The target is a lysozyme inhibitor LprI family protein from Acinetobacter, and the sequence shown may be one domain of it.

Target sequence: MKNILLILLGLLSSFSAYAQCQTGNVYTDIACYEKKLKEDKQELNKIYNGFYASLDEEGKTTLNESQKAWIVYREKECNGLMAYFAPESQGGGPYLMTLSCTVTKTAERIKELKGYLE

Starting binder, a nanobody, with residues counted straight along the chain: EVQLVESGGGLVQAGGSLGLSCSASGLTFDIYTMGWYRQAPGKQREFVARIDFLDKPKYADTVKGRFTISRDNAKNTVYLQMNSLKPEDTAVYYCSSSDLTGDDYWGQGTLVTVSS

Co-folded model of the target and the binder:
């Protein structure tokens, strides 16, 4: 009896993380992802500036070049390649796809930069 | 903390010129697209100009040929030179910073009034 409850609590935790902006309403999900993107951009700026400040001039140059390339990559991937394969529709669905791409790539970049600091 | 501070707003006669500047702090300025937007009373905020980290400018059609955006990465400053001003240019002008997908930070704005 007690072991079944513990398993369910673990599974609910995992599902909550995946369901946070996937409500099934396109405009609600867009608003959720837009908020998350704003928060993640602020976190990325904080992590980047801290990392930048910790480096000598050569390191600053290398990090700056890496970040510029990453910004271009994210734009071309999410608003270029992914947008090309998005469904042709009049609603918010194509924007939701490109927005979620942008959120995902931004979160991944935060992890990458944090990895250099560990 | 990221801060964008506009300056240079004021009252100017139609046909005159005005230069705006925006100082940025708390960010690594040269990786951001810097921009200017404006909002007239009772209207939605509208795009005016932006300059990306490759120093490539873009302008709204309504200001092309009259306005020039530039940046000085050494001073963490973006500029908007406004020439041949019209009463329709009267607005609060906002500095912005963003990556390629959106605007992340906004200044508090500076008022430009163009009188006839």
């Amino acid at each position: 009896m007690k072991n079944i409850l513990l398993i369910l609590l673990g599974l609910l935790s995992s599902f909550s993380a995946y369901a946070q902006c996937q409500t099934g309403n396109v405009y609600t999900d867009i608003a959720c992802y837009e908020k998350k993107l704003k928060e993640d951009k602020q976190e990325l700026n904080k992590i980047y500036n801290g990392f930048y400040a910790s480096l000598d001039e050569e390191g600053k140059t290398t990090l700056n070049e890496s970040q510029k390339a990453w910004i271009v990559y994210r734009e071309k991937e999410c608003n270029g390649l992914m947008a090309y394969f998005a469904p042709e529709s009049q609603g918010g669905g194509p924007y939701l796809m490109t927005l979620s791409c942008t959120v995902t790539k931004t979160a991944e970049r935060i992890k990458e930069l944090k990895g250099y600091l560990e | 903390e990221v801060q964008l501070v506009e300056s240079g707003g004021g009252l100017v006669q139609a046909g005159g010129s005005l230069g705006l500047s925006c100082s940025a702090s708390g960010l690594t300025f040269d990786i951001y697209t810097m921009g200017w937007y404006r909002q007239a009373p009772g209207k939605q905020r509208e795009f005016v100009a932006r300059i990306d980290f490759l120093d490539k400018p873009k302008y709204a059609d309504t200001v092309k040929g009259r306005f020039t955006i530039s940046r000085d990465n050494a001073k963490n400053t973006v500029y908007l030179q406004m020439n041949s001003l019209k009463p329709e240019d009267t607005a609060v002008y906002y500095c912005s910073s963003s990556d390629l997908t959106g605007d992340d930070y906004w200044g508090q704005g500076t008022l430009v009034t163009v009188s006839s």

The shifts in binding described here, like the structures, are what a computational model predicts; nobody has observed them in an experiment.

Round 1 made the change F53E in the starting nanobody. F53 sits in CDR2, the second of the three binding loops, and the change swaps a large, greasy aromatic ring for a shorter side chain with a negative charge. The model could not place the starting binder on the target with any confidence, so there were no trustworthy contacts to assign to F53. Now, when it came to F53E, binding to the target was predicted to get worse, and the starting design stayed as the baseline. The variant had no reliable placement either. Losing the aromatic surface may have hurt, but no contacts were available to test that idea.

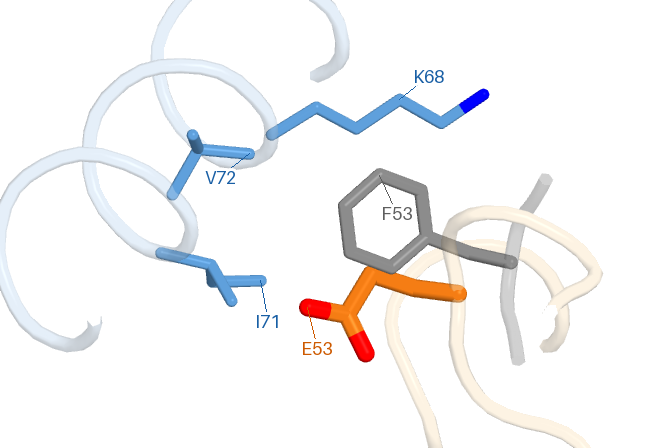
Close-up of F53E, with the old side chain in gray, the new one in orange and target residues K68, I71 and V72 in blue. Here and below, any dashes link polar atoms that lie close in one sampled model; the discussion ignores those that don't recur across predictions.

Round 2 returned to the same position with F53Q. Glutamine is polar like glutamate but carries no charge. The baseline was still the starting design, so what F53 touched remained unknown. F53Q was likely, relative to the baseline, neutral for binding the target, again as a prediction, and it was not carried forward. The new residue could not be placed reliably. Set beside F53E, the result hints that a negative charge was a worse fit here than polarity alone, though that is a tentative reading without a dependable interface behind it.

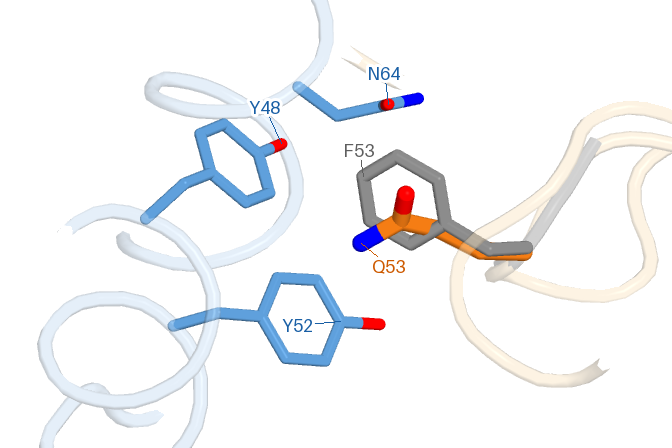
Close-up of F53Q, with the old binder laid onto the new pose and target residues Y48, Y52 and N64 drawn.

Round 3 moved to CDR3, the third binding loop, with L100D. This replaced a greasy leucine with a small, negatively charged aspartate. No dependable contacts were known for L100 in the baseline. The modeled complex suggested that L100D, versus the baseline, did not change binding to the target, so the starting design was kept. Aspartate had no confident placement either, which means the contacts cannot say whether the loop tolerates a charge at this point or was simply not positioned well enough for the change to register.

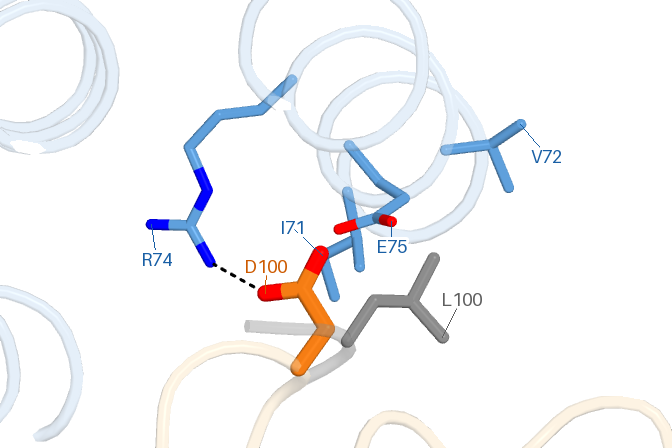
Close-up of L100D, with target residues I71, V72, R74 and E75 drawn.

Round 4 changed the neighboring CDR3 residue, D99W, trading a small acid for the bulkiest aromatic side chain. D99 also had no reliable contacts in the baseline. The way I saw it, D99W was a non-event for predicted binding, and the baseline did not move. The tryptophan brought no confident placement with it. A large ring can add contact area, but it also removes a negative charge, and nothing in the model showed how those two effects balanced.

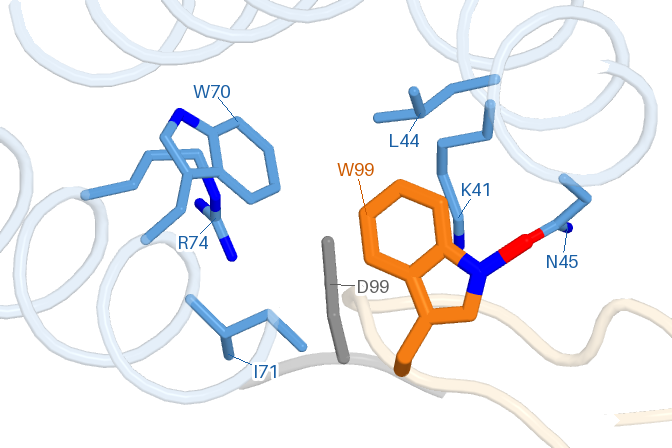
Close-up of D99W, with target residues K41, L44, N45, W70, I71 and R74 drawn.

Round 5 turned to CDR1, the first binding loop, with D30E. Both residues are acids, and glutamate is longer by one carbon. As before, the baseline offered no trustworthy contacts for D30. By the model's reckoning, D30E rendered the binder far stickier toward the target, and it became the new baseline. The complex could now be placed with confidence, and E30 made a hydrogen bond to the target's N64 while resting against the same residue. The likely reason is reach: the extra length may let the acid meet N64 where aspartate fell short. With no reliable earlier pose to compare, that remains an inference.

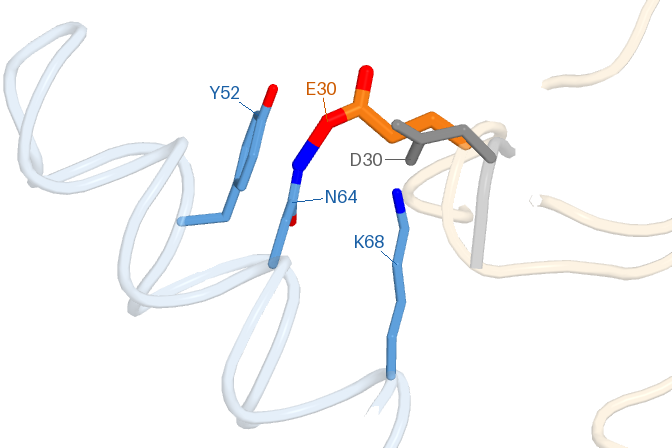
Close-up of D30E, with target residues Y52, N64 and K68 drawn.

Round 6 built on that design with T28V, also in CDR1. In the baseline, T28 lay against the target's Y48 and Y52, and it hydrogen-bonded to N49 through both its backbone and its side chain. Valine is close to threonine in size but has no hydroxyl group. Now, when it came to T28V, predicted binding to the target got better by a large margin, and the change was carried forward. V28 kept its contact with Y48 and Y52 but gave up both hydrogen bonds to N49. Elsewhere, E30 gained a salt bridge with the target's K68 and now leaned on that residue instead of N64. A plausible reason is that a purely greasy side chain suits the two tyrosines better than a polar one.

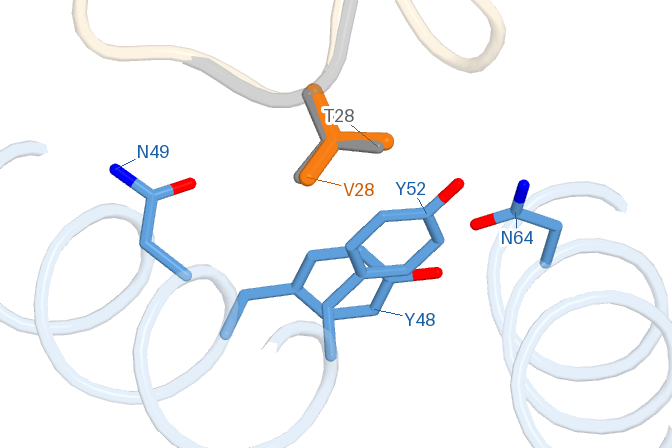
Close-up of T28V, with target residues Y48, N49, Y52 and N64 drawn.

Round 7 tried G102F in CDR3. G102 has no side chain to offer, and in the baseline it came only marginally near the target's K41. Phenylalanine puts a large aromatic ring in its place. G102F was likely, relative to the baseline, neutral for binding the target, as far as the model could tell, so glycine stayed. The ring did find a partner, settling against the target's L37. Greasy contact of that kind would often be expected to help, yet here it brought no predicted gain, and the contacts do not show what offset it.

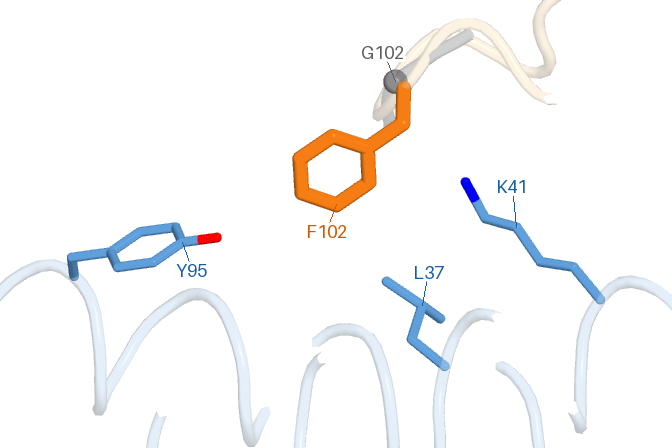
Close-up of G102F, with target residues L37, K41 and Y95 drawn.

Round 8 made a conservative change in CDR1, I31V, which trims one carbon from a greasy side chain. In the baseline, I31 nestled against the target's Y48, N64 and K68. The modeled complex suggested that I31V, versus the baseline, did not change binding to the target, and isoleucine was retained. V31 held all three of those neighbors and also touched Q67. The two side chains are so alike in shape and character that an even result is unsurprising.

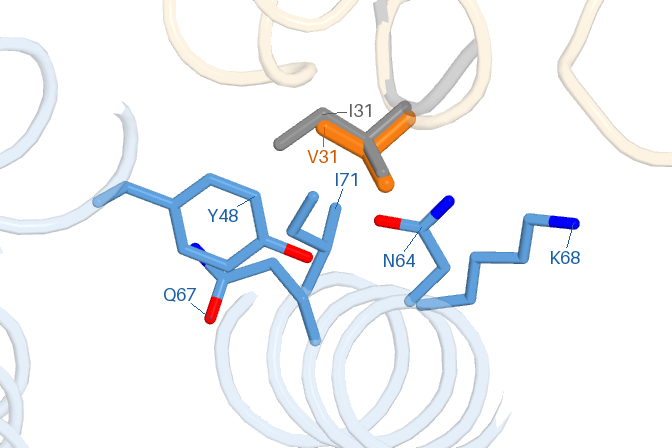
Close-up of I31V, with target residues Y48, N64, Q67, K68 and I71 drawn.

Round 9 came back to CDR2 with F53V, now with a dependable pose to read. F53 was resting on the target's K68, I71 and V72, a mostly greasy stretch. Valine is greasy too, but much smaller and not aromatic. The way I saw it, F53V was a loss for predicted binding, and the baseline kept its phenylalanine. V53 reached only K68. Some contact was made up nearby, with I31 touching Q67 and L54 touching V72, but evidently not enough. The smaller side chain probably covers too little of I71 and V72.

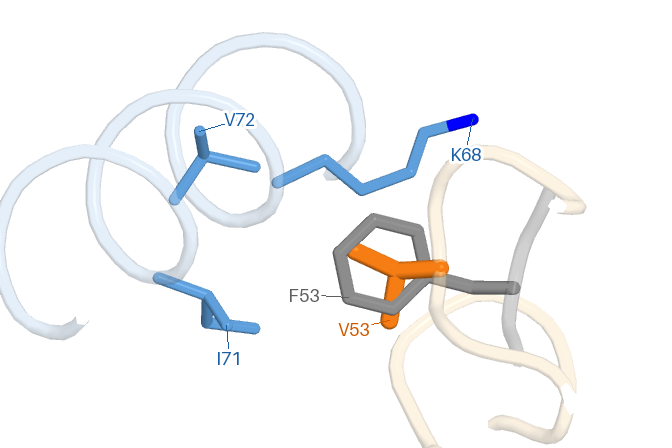
Close-up of F53V, with target residues K68, I71 and V72 drawn.

Round 10 took position 31 in the other direction with I31F, from a branched aliphatic side chain to a larger, flat aromatic one. The baseline I31 still sat against the target's Y48, N64 and K68. In the modeled complex, I31F rendered the binder far less sticky toward the target, and it was dropped. The confident placement disappeared as well, so no new contacts can be listed. The ring may simply be too bulky for the space that isoleucine and valine both fill, although without a reliable pose that stays a guess.

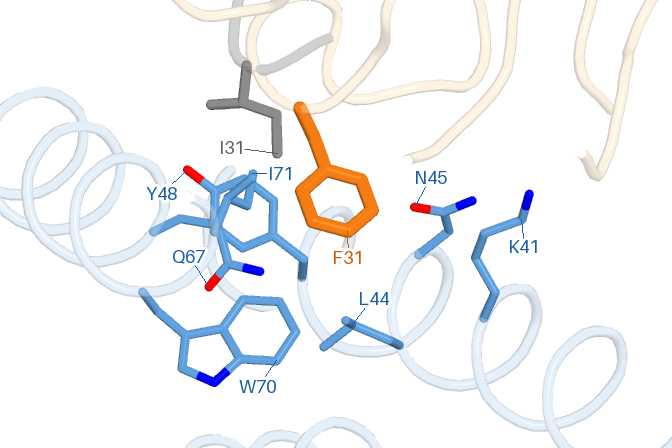
Close-up of I31F, with target residues K41, L44, N45, Y48, Q67, W70 and I71 drawn.

Round 11 tested the acid in CDR1 with E30N. In the baseline, E30 hydrogen-bonded to the target's N64, lay along K68 and formed a salt bridge with that lysine. Asparagine is shorter and uncharged. Now, when it came to E30N, binding to the target was predicted to get worse, and glutamate stayed. N30 was left with only slight contact to N64 and K68. The loss fits the chemistry, since an uncharged side chain cannot form a salt bridge with lysine, and the shorter length may have cost some contact too.

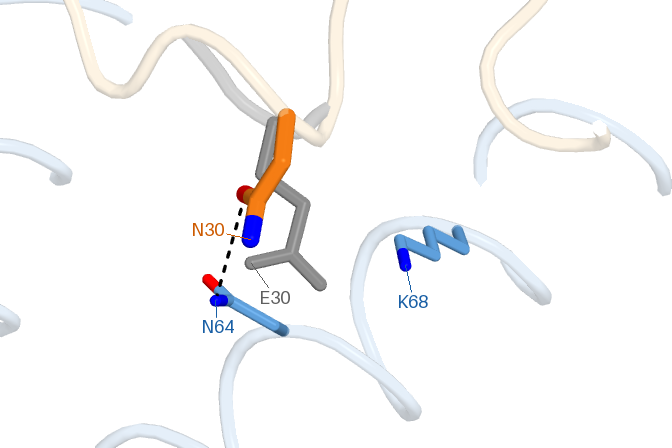
Close-up of E30N, with target residues N64 and K68 drawn.

Round 12 changed S98G, at the start of the CDR3 stretch that meets the target. S98 itself had no lasting contact with the target in the baseline. Glycine removes the small polar side chain and usually gives the backbone more freedom. S98G was likely, relative to the baseline, beneficial for binding the target, by the model's estimate, and it joined the baseline. G98 made no steady contact either, and the neighboring D99 lost a backbone hydrogen bond to the target's R74. The contacts therefore do not explain the gain. A more adaptable loop is one possibility, but nothing here demonstrates it.

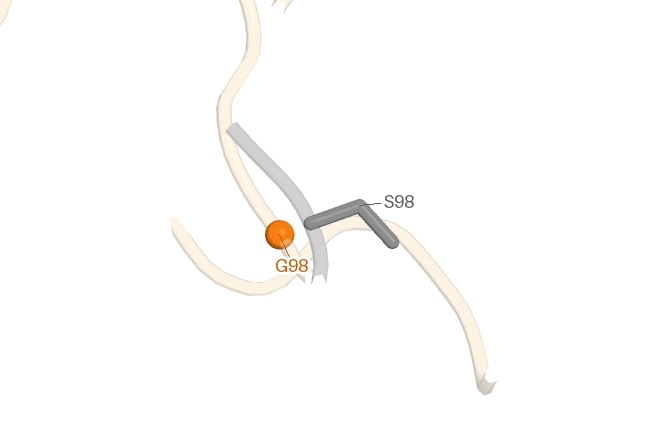
Close-up of S98G, where no target residue lies close enough to be drawn.

Round 13 repeated G102F, this time with G98 in the baseline. G102 was again only grazing the target's K41. The modeled complex suggested that G102F, versus the baseline, did not change binding to the target, and glycine was kept once more. F102 again lay against L37. Next to it, T101 exchanged its hydrogen bond to K41 and its contact with the target's T102 for hydrogen bonds to E75 and N79. The swap of partners around T101 may have left the balance even, in line with the flat result.

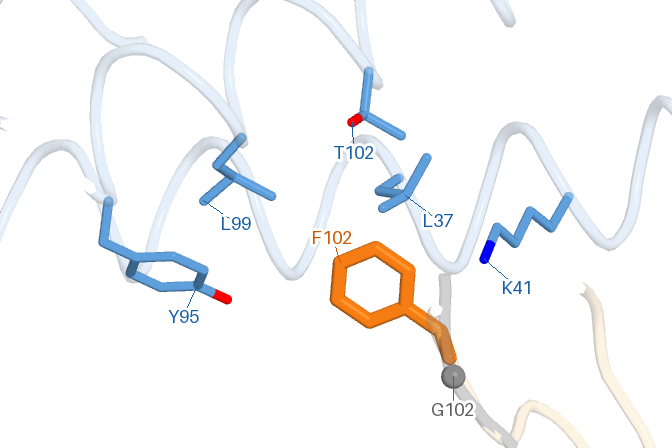
Close-up of G102F in the updated baseline, with target residues L37, K41, Y95, L99 and T102 drawn.

Round 14 made D99N in CDR3. In the baseline, D99 formed salt bridges with two positively charged target residues, K41 and R74. Asparagine is nearly the same size but has no charge. The way I saw it, D99N was a loss for predicted binding, and aspartate stayed in the baseline. N99 kept a hydrogen bond to R74, but both salt bridges were gone, and T101 also let go of K41 and T102. Because size barely changed, the missing negative charge is the likeliest cause.

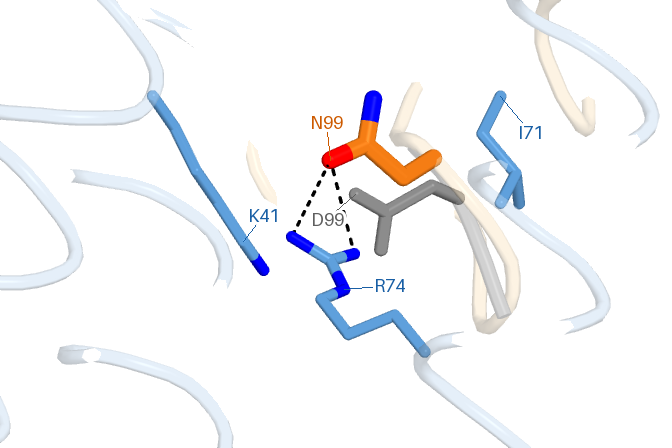
Close-up of D99N, with target residues K41, I71 and R74 drawn.

Round 15 changed G26R, at the beginning of CDR1. G26 contributed through its backbone, which hydrogen-bonded to the target's N45 and N49. Arginine adds a long, positively charged side chain. By prediction, G26R rendered the binder less sticky toward the target, and it was not kept. R26 preserved both backbone hydrogen bonds, so the listed contacts do not account for the drop. The added bulk or charge may be unwelcome there, but the model does not show which.

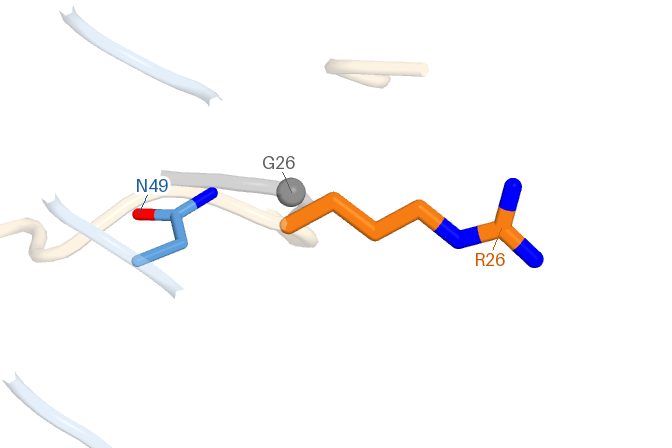
Close-up of G26R, with target residue N49 drawn.

Round 16 made T101K in CDR3. In the baseline, T101 hydrogen-bonded to the target's K41 and rested against its T102. Lysine is longer and positively charged. Now, when it came to T101K, predicted binding to the target stayed where it was, and threonine was retained. K101 had no steady contact with the target, as might be expected of a positive charge placed near K41. Elsewhere, E30 leaned on N64 rather than K68, and D99 came to rest on I71, which may have made up for what was lost.

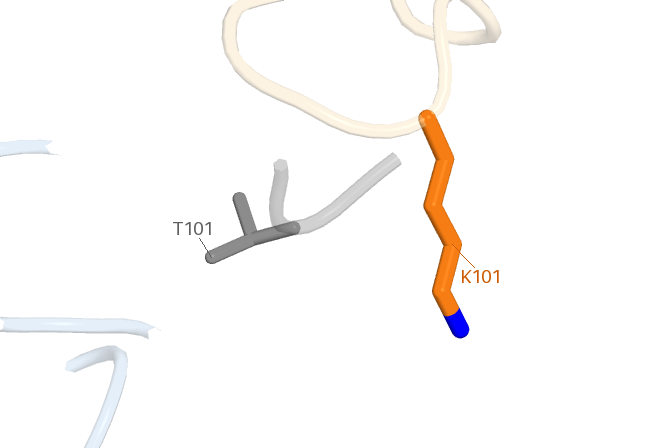
Close-up of T101K, with the old binder laid onto the new pose and no target residue close enough to be drawn.

The best design overall is the baseline set in round 12, which carries D30E, T28V and S98G and is predicted to bind far better than the starting nanobody.

Final binder: EVQLVESGGGLVQAGGSLGLSCSASGLVFEIYTMGWYRQAPGKQREFVARIDFLDKPKYADTVKGRFTISRDNAKNTVYLQMNSLKPEDTAVYYCSSGDLTGDDYWGQGTLVTVSS

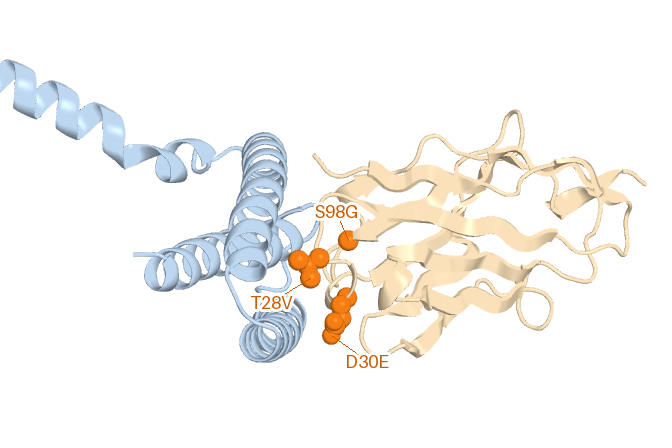
The whole final complex, with the target in pale blue, the binder in pale orange and the side chains that differ from the start shown as orange spheres.

For this target, the predictions favor a binder that pairs greasy contacts with well-placed negative charges. CDR1 carries much of the interface. Position 28 should be small and greasy, to sit against Y48 and Y52. Position 30 favors glutamate, which has both the length and the charge to engage N64 and K68; aspartate and asparagine each fared worse. Position 31 accepts isoleucine or valine, but not phenylalanine. G26 is best left alone, since arginine was predicted to hurt even with the backbone hydrogen bonds intact.

In CDR2, phenylalanine at 53 is the safest choice, covering K68, I71 and V72. Valine and glutamate both looked worse there, while glutamine looked even, though only before the pose could be trusted. In CDR3, an acid at 99 suits K41 and R74, and losing its charge to asparagine was costly. The even result for tryptophan there also predates a reliable pose, as does the one for aspartate at 100, where leucine now rests on I71 and E75. Glycine at 98 is favored for reasons the contacts leave open. Positions 101 and 102 tolerated the changes tried, without any gain.

What to avoid, then, is shortening or neutralizing the acid at 30, removing the charge at 99, shrinking the ring at 53 or crowding position 31. New contacts alone are also a weak guide, as phenylalanine at 102 showed twice.